A tryptophan in a loop of the target, next to a tyrosine and close in sequence to a phenylalanine, was the most distinctive residue of the site. The target was a bacterial protein of the glyoxalase/bleomycin resistance protein/dioxygenase superfamily, or possibly one domain of it, and its partner was an 88-residue minibinder. All structures were computed, and every statement about binding is a prediction drawn from a modelled interface rather than a measurement.

Target sequence: MLTSFYPVICTPRIQESRAFYTDLLGFAPTFEADWYVSLRRPGPLPYELALLDPAHPTLPEAYRTPVRGLLLNLEVEDVDAEWERLVVGEGLKPELELRDEDFGQRHFIVADPGGVLVDVITPIPPSGDFAAQYVPAGDRPEAPTRTRTGVHSARDQDPRAAMDG

Starting binder sequence: VNRFDDDGIIPTMDSSVDDALAWGRRIKENSSSKAFMRAMRMMMRGALSTASSRRAELMRRKAAGEDVSEEEIRLLSRQMREFREILR

Predicted starting complex, target first:
């Protein structure tokens, strides 16, 4: 049986990334050194991650490189409140502006100091072509309507086509 | 000094064998914290890797005819065995 699961994010920007996760995203440190920081988010489930200097010899030599192409999903109760807090209040640059997706997410994306994406998400009812997959057997959906929460109207599933601004 | 390295210094390859052993024993005694144990095992694995790379370098230089410290090779071999035992 799996007893724990947590990513170890290789970044040379240990202190900057630690501050990002602790000061902005509500994580708390559980161990701190100049080469490694472990973090846990308070709550009912053990949401953990760690930061590791990629030069540290605990890594096999061929793998001593900063992480690339990592995206962390943070599902939250109120993504609009998080947008106001993080983007408007703290001035974080959104890599994807707050918007609704037809497949059932309202979200925005920011980057940590090392270029790791953090996708902040509140689930919403799916719309458009996805609405039929949301409805339990026996229920007939009403015609899908747009959620009045994004900057863009309902579109095809291409997020690039939806990212005009 | 952070709250898990008591004297502000986590052992490195430059640490004495006695310091590394003292650290290894603290890992075994301080088993109540998962975060501490995880960090200490990673540090010790790094120290073992460093010792192994240094010993391999000395062995290559010796094979090439260079005058290398046989005492250092023996010390590194002992350190590697002790780290492996702690990490077992």

The starting binder, which served as the first lead, met the target mainly through its second helix. Binder residues Phe36, Ala39, Met40, Met42 and Met43 lay across the aromatic patch formed by the target's Trp35, Tyr36 and Phe31, while binder Ala35 rested on target Thr30. Binder Arg38 made polar contacts with target Ser4, Tyr6 and Glu48, as did binder Arg45 with target Thr58.

## Design 1: asparagine 2 to serine

The predicted verdict on asparagine 2 to serine was unchanged binding. In a loop at the binder's amino terminus, Asn2 had only grazed target Glu32, and serine found no lasting partner. A hydrogen bond from binder Arg45 to target Thr58 also disappeared, at no evident cost. The starting binder remained the current lead.

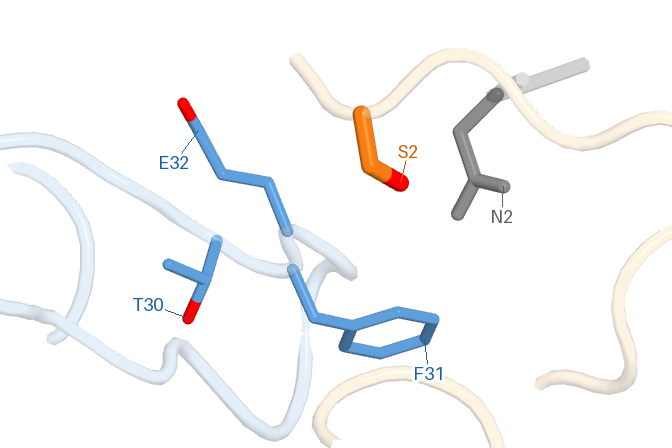
Asparagine 2 (gray) to serine (orange), with the old binder laid onto the new pose and target Thr30, Phe31 and Glu32 in blue. Each close-up shows one of several predicted models, with close polar atoms joined by dashes; the discussion ignores those that don't recur across predictions.

## Design 2: isoleucine 10 to tyrosine

Judged against the current lead, the isoleucine 10 to tyrosine variant had a modelled hold that was neither firmer nor looser. The loop isoleucine had brushed target Ala33, whereas tyrosine, for all its extra surface, made no consistent contact. The mutation was not kept.

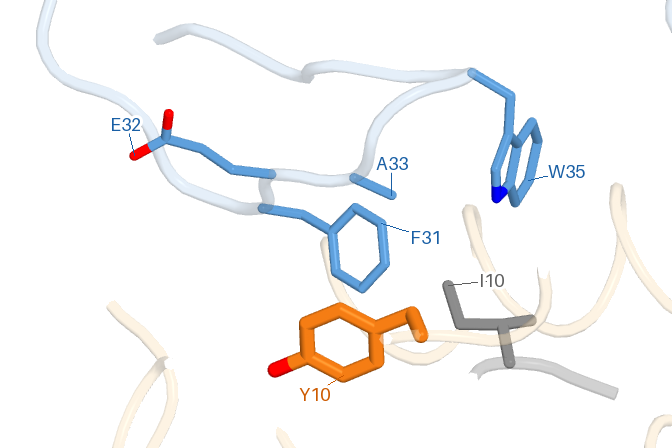
Isoleucine 10 to tyrosine, with target Phe31, Glu32, Ala33 and Trp35.

## Design 3: methionine 42 to leucine

What methionine 42 to leucine produced was much tighter predicted binding. From the second helix, methionine had lain against target Trp35, Tyr36, Leu52 and Thr58, with a backbone hydrogen bond to Thr58. Leucine preserved all of this except the contact with Leu52, so the gain did not come from new partners. A shorter, branched side chain may have fitted this largely hydrophobic surface better, and it would have less flexibility to give up on binding. This design became the current lead.

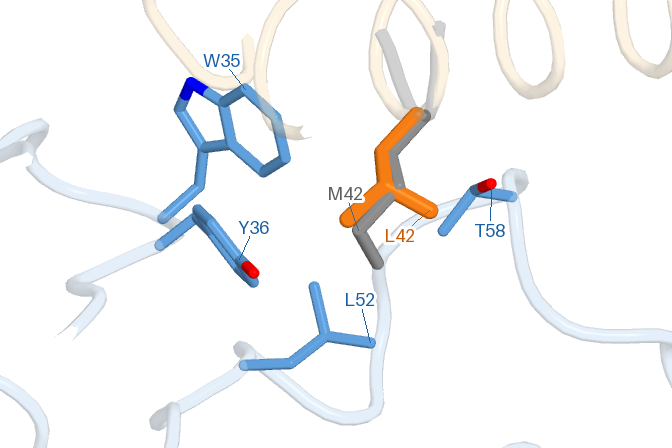
Methionine 42 to leucine, with target Trp35, Tyr36, Leu52 and Thr58.

## Design 4: serine 49 to asparagine

Computationally, the binder carrying serine 49 to asparagine bound comparably to the current lead. Farther along the second helix, serine had made glancing contact with target Pro57 and Arg64. Asparagine formed a hydrogen bond to the backbone of Pro57, while binder Met40 lost its contact with target Phe31. A hydrogen bond at the edge of an interface often merely replaces one to water, which may be why this one added nothing. Serine was retained.

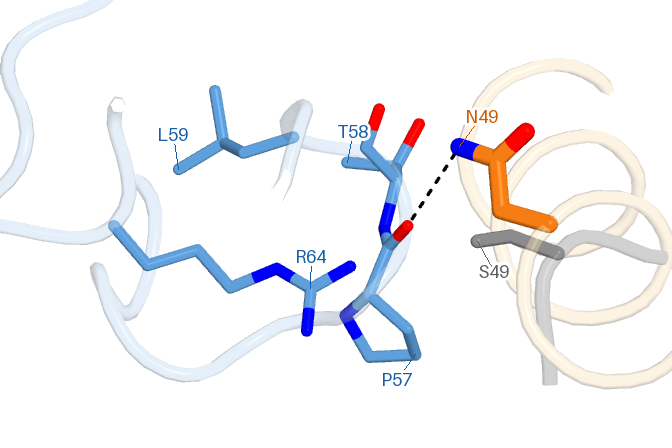
Serine 49 to asparagine, with target Pro57, Thr58, Leu59 and Arg64.

## Design 5: alanine 39 to phenylalanine

The computed verdict on alanine 39 to phenylalanine was greatly reduced binding. The alanine methyl group, on the second helix, had sat against target Phe31 and Tyr36. Phenylalanine touched both and reached target Ala33 and Trp35 as well, but binder Met13 came away from target Ala55, and binder Met40 from target Phe31. The ring probably acted as a wedge, finding neighbours for itself while holding the surrounding surfaces apart. Alanine stayed.

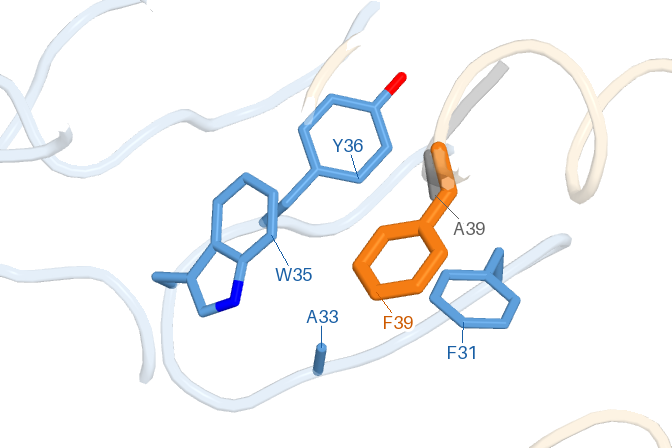
Alanine 39 to phenylalanine, with target Phe31, Ala33, Trp35 and Tyr36.

## Design 6: leucine 42 to arginine

Set against the current lead, the leucine 42 to arginine variant was predicted to hold the target far more loosely. Leucine had nestled against target Trp35, Tyr36 and Thr58. With arginine the binder could not be placed reliably, so its new contacts were unknown. A likely cause was the difficulty of fitting a long, charged side chain into a mostly nonpolar site and stripping away its water. Leucine was kept.

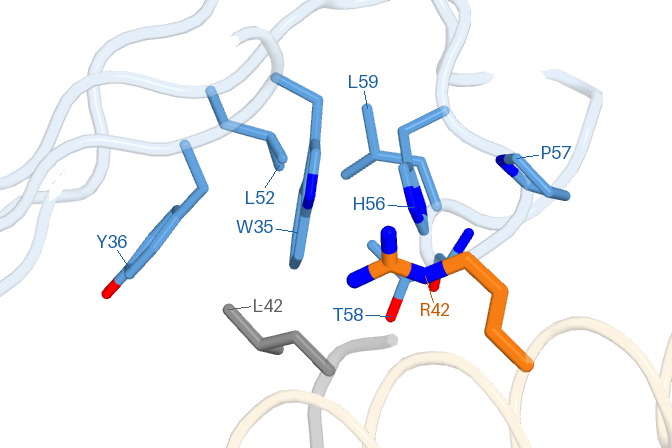
Leucine 42 to arginine, with the variant laid onto the earlier design's pose beside target Trp35, Tyr36, Leu52, His56 and Thr58.

## Design 7: phenylalanine 36 to alanine

Changing phenylalanine 36 to alanine produced much tighter binding in the model. This second-helix phenylalanine had leaned on target Phe31, which alanine scarcely reached. Binder Met40 also lost contact with Phe31, but Trp23, from the binder's first helix, now settled against it. The bulky ring at position 36 may therefore have obstructed a better arrangement, even though it made a plausible contact of its own. This design, carrying Ala36 and Leu42, became the current lead.

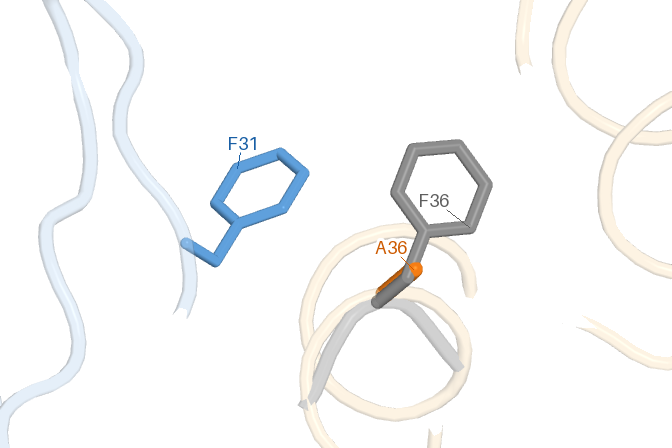
Phenylalanine 36 to alanine, with target Phe31.

## Design 8: threonine 50 to serine

In the calculation, the binder with threonine 50 changed to serine bound about as well as the current lead. Either side chain at this second-helix position only skimmed target Pro57, so the threonine methyl group apparently contributed little. The mutation was not carried forward.

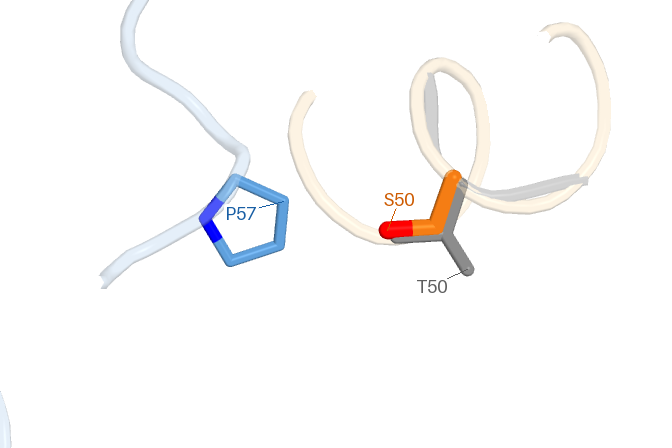
Threonine 50 to serine, with target Pro57.

## Design 9: threonine 12 to serine

For threonine 12 to serine, the verdict was no change in predicted binding. The loop threonine had rested against target Asp34, while serine made only light contact with Asp34 and Trp35. Elsewhere, binder Met13 gained a contact with target Asp53, and binder Ala36 sat more closely against target Phe31. These small shifts may have cancelled out, and the lead kept its threonine.

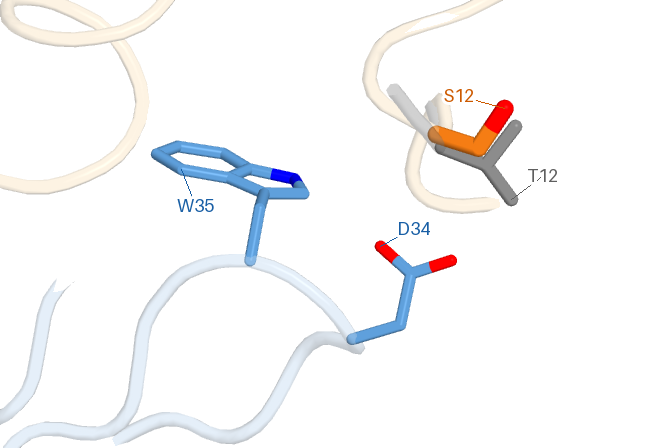
Threonine 12 to serine, with target Asp34 and Trp35.

## Design 10: methionine 43 to aspartate

Compared with the current lead, the methionine 43 to aspartate variant had an expected grip that was neither stronger nor weaker. Methionine had extended from the second helix to target Trp35. Aspartate maintained that contact and added a hydrogen bond to target His56. Having a polar partner may have compensated for bringing a charge up to the aromatic patch, but there was no net gain and methionine remained.

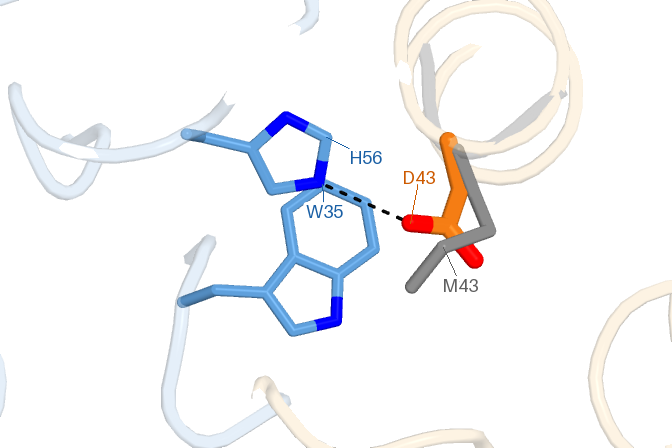
Methionine 43 to aspartate, with target Trp35 and His56.

## Design 11: asparagine 2 to serine, revisited

Asparagine 2 to serine, now made alongside Ala36 and Leu42, again left predicted binding unaltered. In this background neither side chain engaged the target in any sustained way from the terminal loop. The current lead stood.

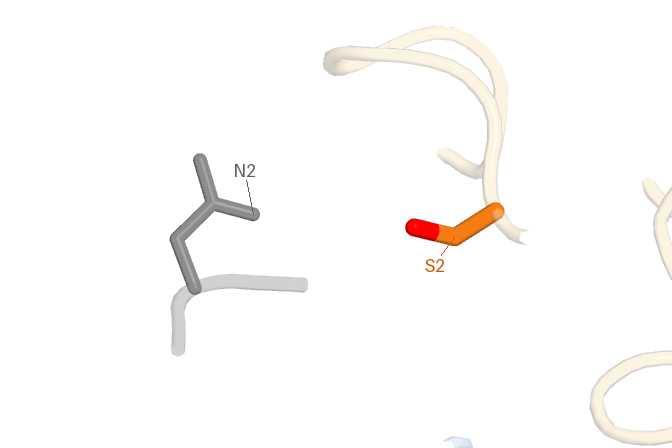
Asparagine 2 to serine, with the old binder laid onto the new pose and no target residue near enough to draw.

## Design 12: alanine 36 to leucine

Computationally, the binder carrying alanine 36 to leucine was on a par with the current lead. Leucine restored full contact with target Phe31, where alanine had barely reached, and binder Phe4 gained a contact with target Glu32. This helix position thus did not require a tiny residue. The earlier difficulty with phenylalanine more plausibly lay in its larger, rigid ring. With no advantage to leucine, alanine was retained.

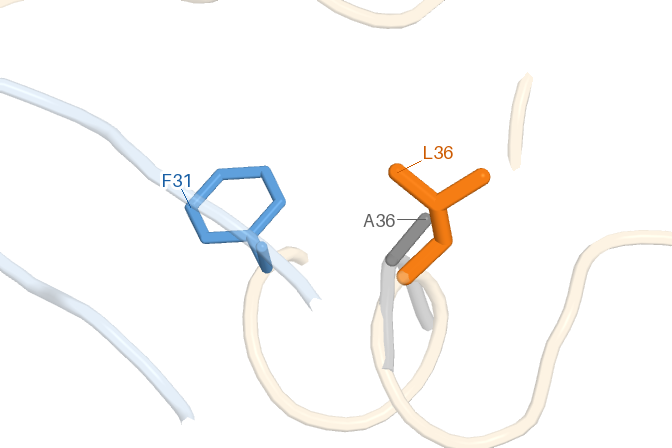
Alanine 36 to leucine, with target Phe31.

## Design 13: valine 1 to glycine

The modelled verdict on valine 1 to glycine was unchanged binding. The first residue of the binder had no stable contact with the target before or after the mutation, so removing its side chain took nothing from the interface. The lead was left as it was.

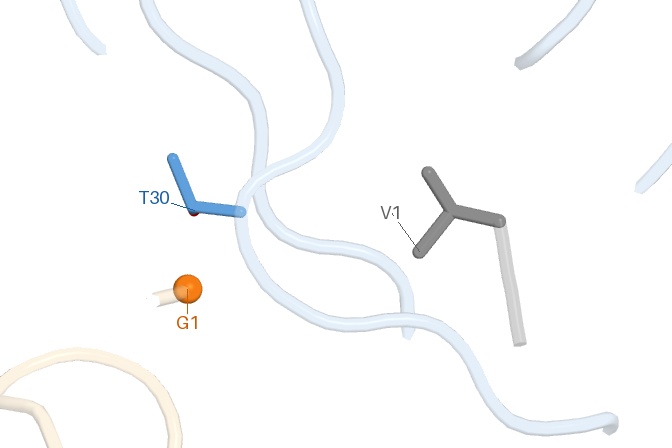
Valine 1 to glycine, with the old binder laid onto the new pose and target Thr30 shown.

## Design 14: alanine 39 to leucine

Judged against the current lead, the alanine 39 to leucine variant had a far looser predicted hold. Alanine had fitted against target Phe31 and Tyr36, but the leucine variant gave no trustworthy bound structure to inspect. Since an aromatic and an aliphatic replacement had both fared badly, size was the likely common cause: the helix seemed to pass too close to the target here to admit either. The mutation was discarded.

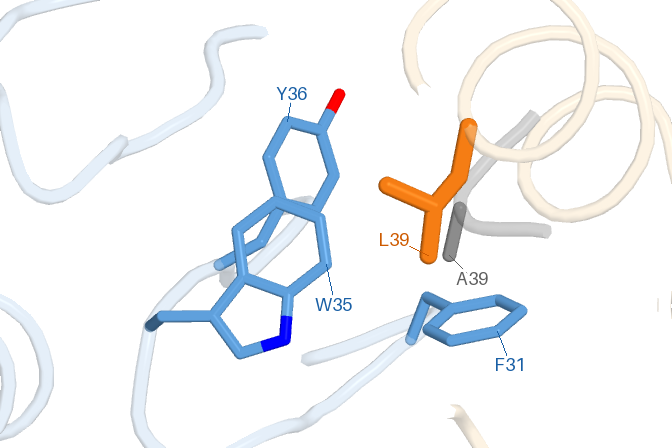
Alanine 39 to leucine, with target Phe31, Trp35 and Tyr36.

## Design 15: phenylalanine 4 to tryptophan

What phenylalanine 4 to tryptophan yielded was essentially the same computed binding. Neither ring, in the binder's amino-terminal loop, made persistent contact with the target, and the added aromatic surface went unused. Phenylalanine stayed in the lead.

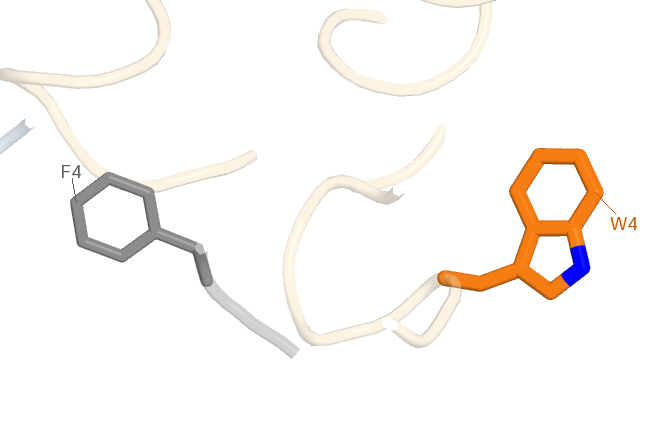
Phenylalanine 4 to tryptophan, with the old binder laid onto the new pose and no target residue within drawing distance.

## Design 16: leucine 42 to valine

By prediction, the binder with leucine 42 changed to valine bound comparably to the current lead. Valine met the same target residues, Trp35, Tyr36 and Thr58, and kept the backbone hydrogen bond to Thr58. Binder Met13 gained contact with target Asp53 and binder Trp23 with target Trp35, while binder Thr12 parted from target Asp34. Taken with the methionine and arginine results, this suggested a preference for a compact, branched hydrocarbon, with some latitude in size. Leucine was carried forward.

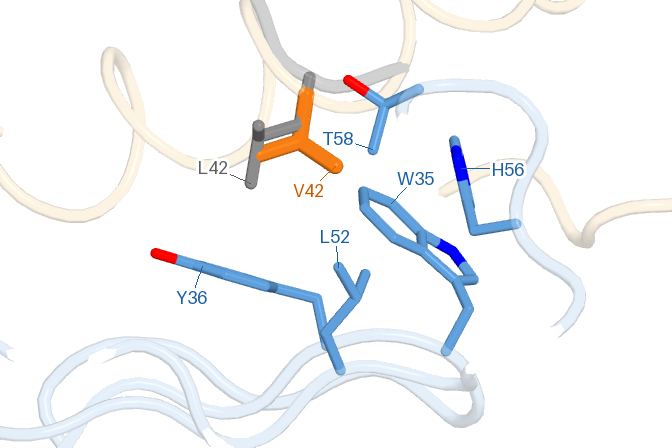
Leucine 42 to valine, with target Trp35, Tyr36, Leu52, His56 and Thr58.

## Design 17: arginine 45 to phenylalanine

The predicted verdict on arginine 45 to phenylalanine was reduced binding. From the second helix, arginine had hydrogen-bonded to both the backbone and the side chain of target Thr58. Phenylalanine lay against the same threonine but had no groups with which to make those bonds, and nonpolar contact was apparently an inadequate substitute. Arginine was kept.

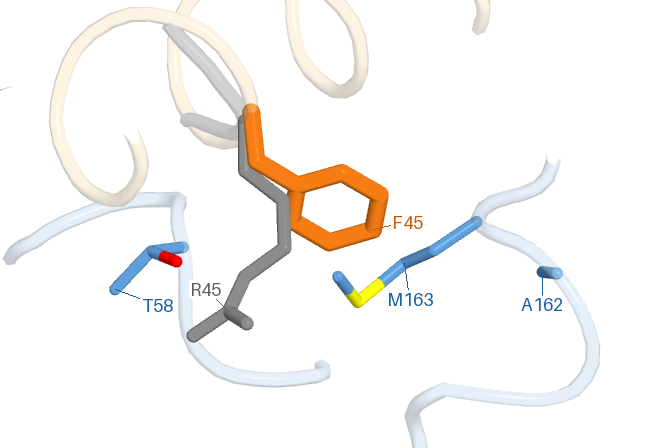
Arginine 45 to phenylalanine, with target Thr58, Ala162 and Met163.

## Design 18: valine 1 to tyrosine

Beside the current lead, the valine 1 to tyrosine variant was modelled as holding the target neither more nor less firmly. Like valine and glycine before it, tyrosine at the tip of the chain found no regular partner on the target. The mutation was not adopted.

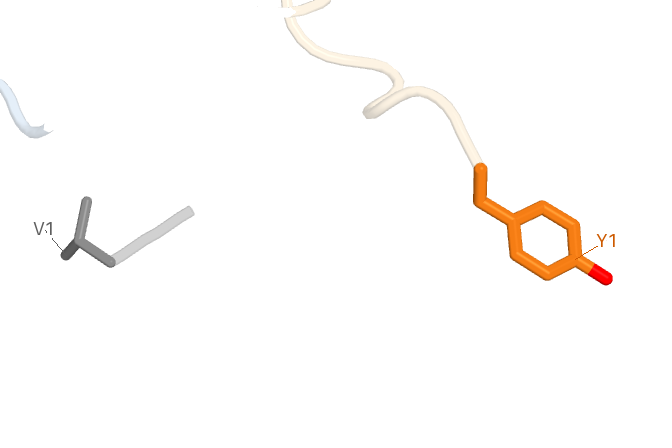
Valine 1 to tyrosine, with the old binder laid onto the new pose and no target residue close enough to show.

## The resulting binder

The best design overall was Design 7, which combined methionine 42 to leucine with phenylalanine 36 to alanine. It was predicted to bind far better than the starting binder, and its interface was modelled with confidence.

Final binder sequence: VNRFDDDGIIPTMDSSVDDALAWGRRIKENSSSKAAMRAMRLMMRGALSTASSRRAELMRRKAAGEDVSEEEIRLLSRQMREFREILR

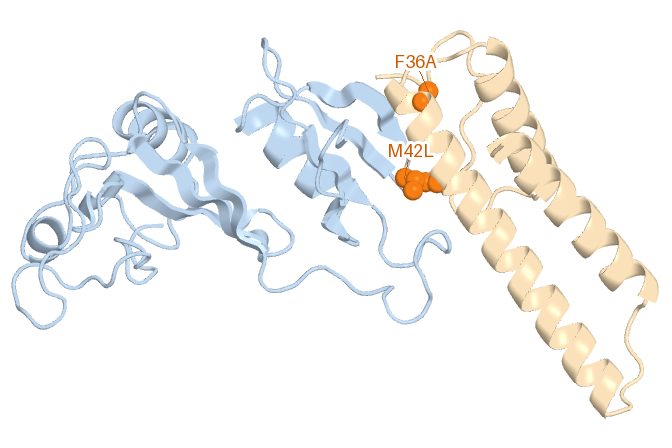
The whole final complex, with the target in pale blue, the binder in pale orange and the mutated side chains, Ala36 and Leu42, as orange spheres.

## What the target asked of a binder

The predictions favored a helix seated closely on the target's Phe31, Trp35 and Tyr36, with support from either side of it in the binder's fold. In the final model, binder Trp23 lay against target Phe31, binder Ala35 against target Thr30, and binder Met43 against target Trp35. A binder loop extended the interface: Ile10 met target Phe31, the Pro11 backbone hydrogen-bonded to target Trp35, Thr12 touched target Asp34, and Met13 lay among target Trp35, Ala55 and His56.

Polar contacts bordered this core. At binder position 45, the predictions preferred arginine, hydrogen-bonded to target Thr58, over a nonpolar ring. Binder Arg38 formed a salt bridge with target Glu48 and hydrogen bonds to target Ser4 and Tyr6, though no mutation tested its importance. The changes tried at binder positions 1, 2, 4, 10, 12, 49 and 50 made little predicted difference, and position 43 accepted an aspartate that reached target His56.

The strongest preferences appeared to concern fit more than the amount of hydrophobic surface. The predictions favored alanine at binder position 39, a compact branched residue such as leucine or valine at 42, and alanine or leucine at 36. They argued against bulky side chains at 39, methionine and especially arginine at 42, and phenylalanine at 36.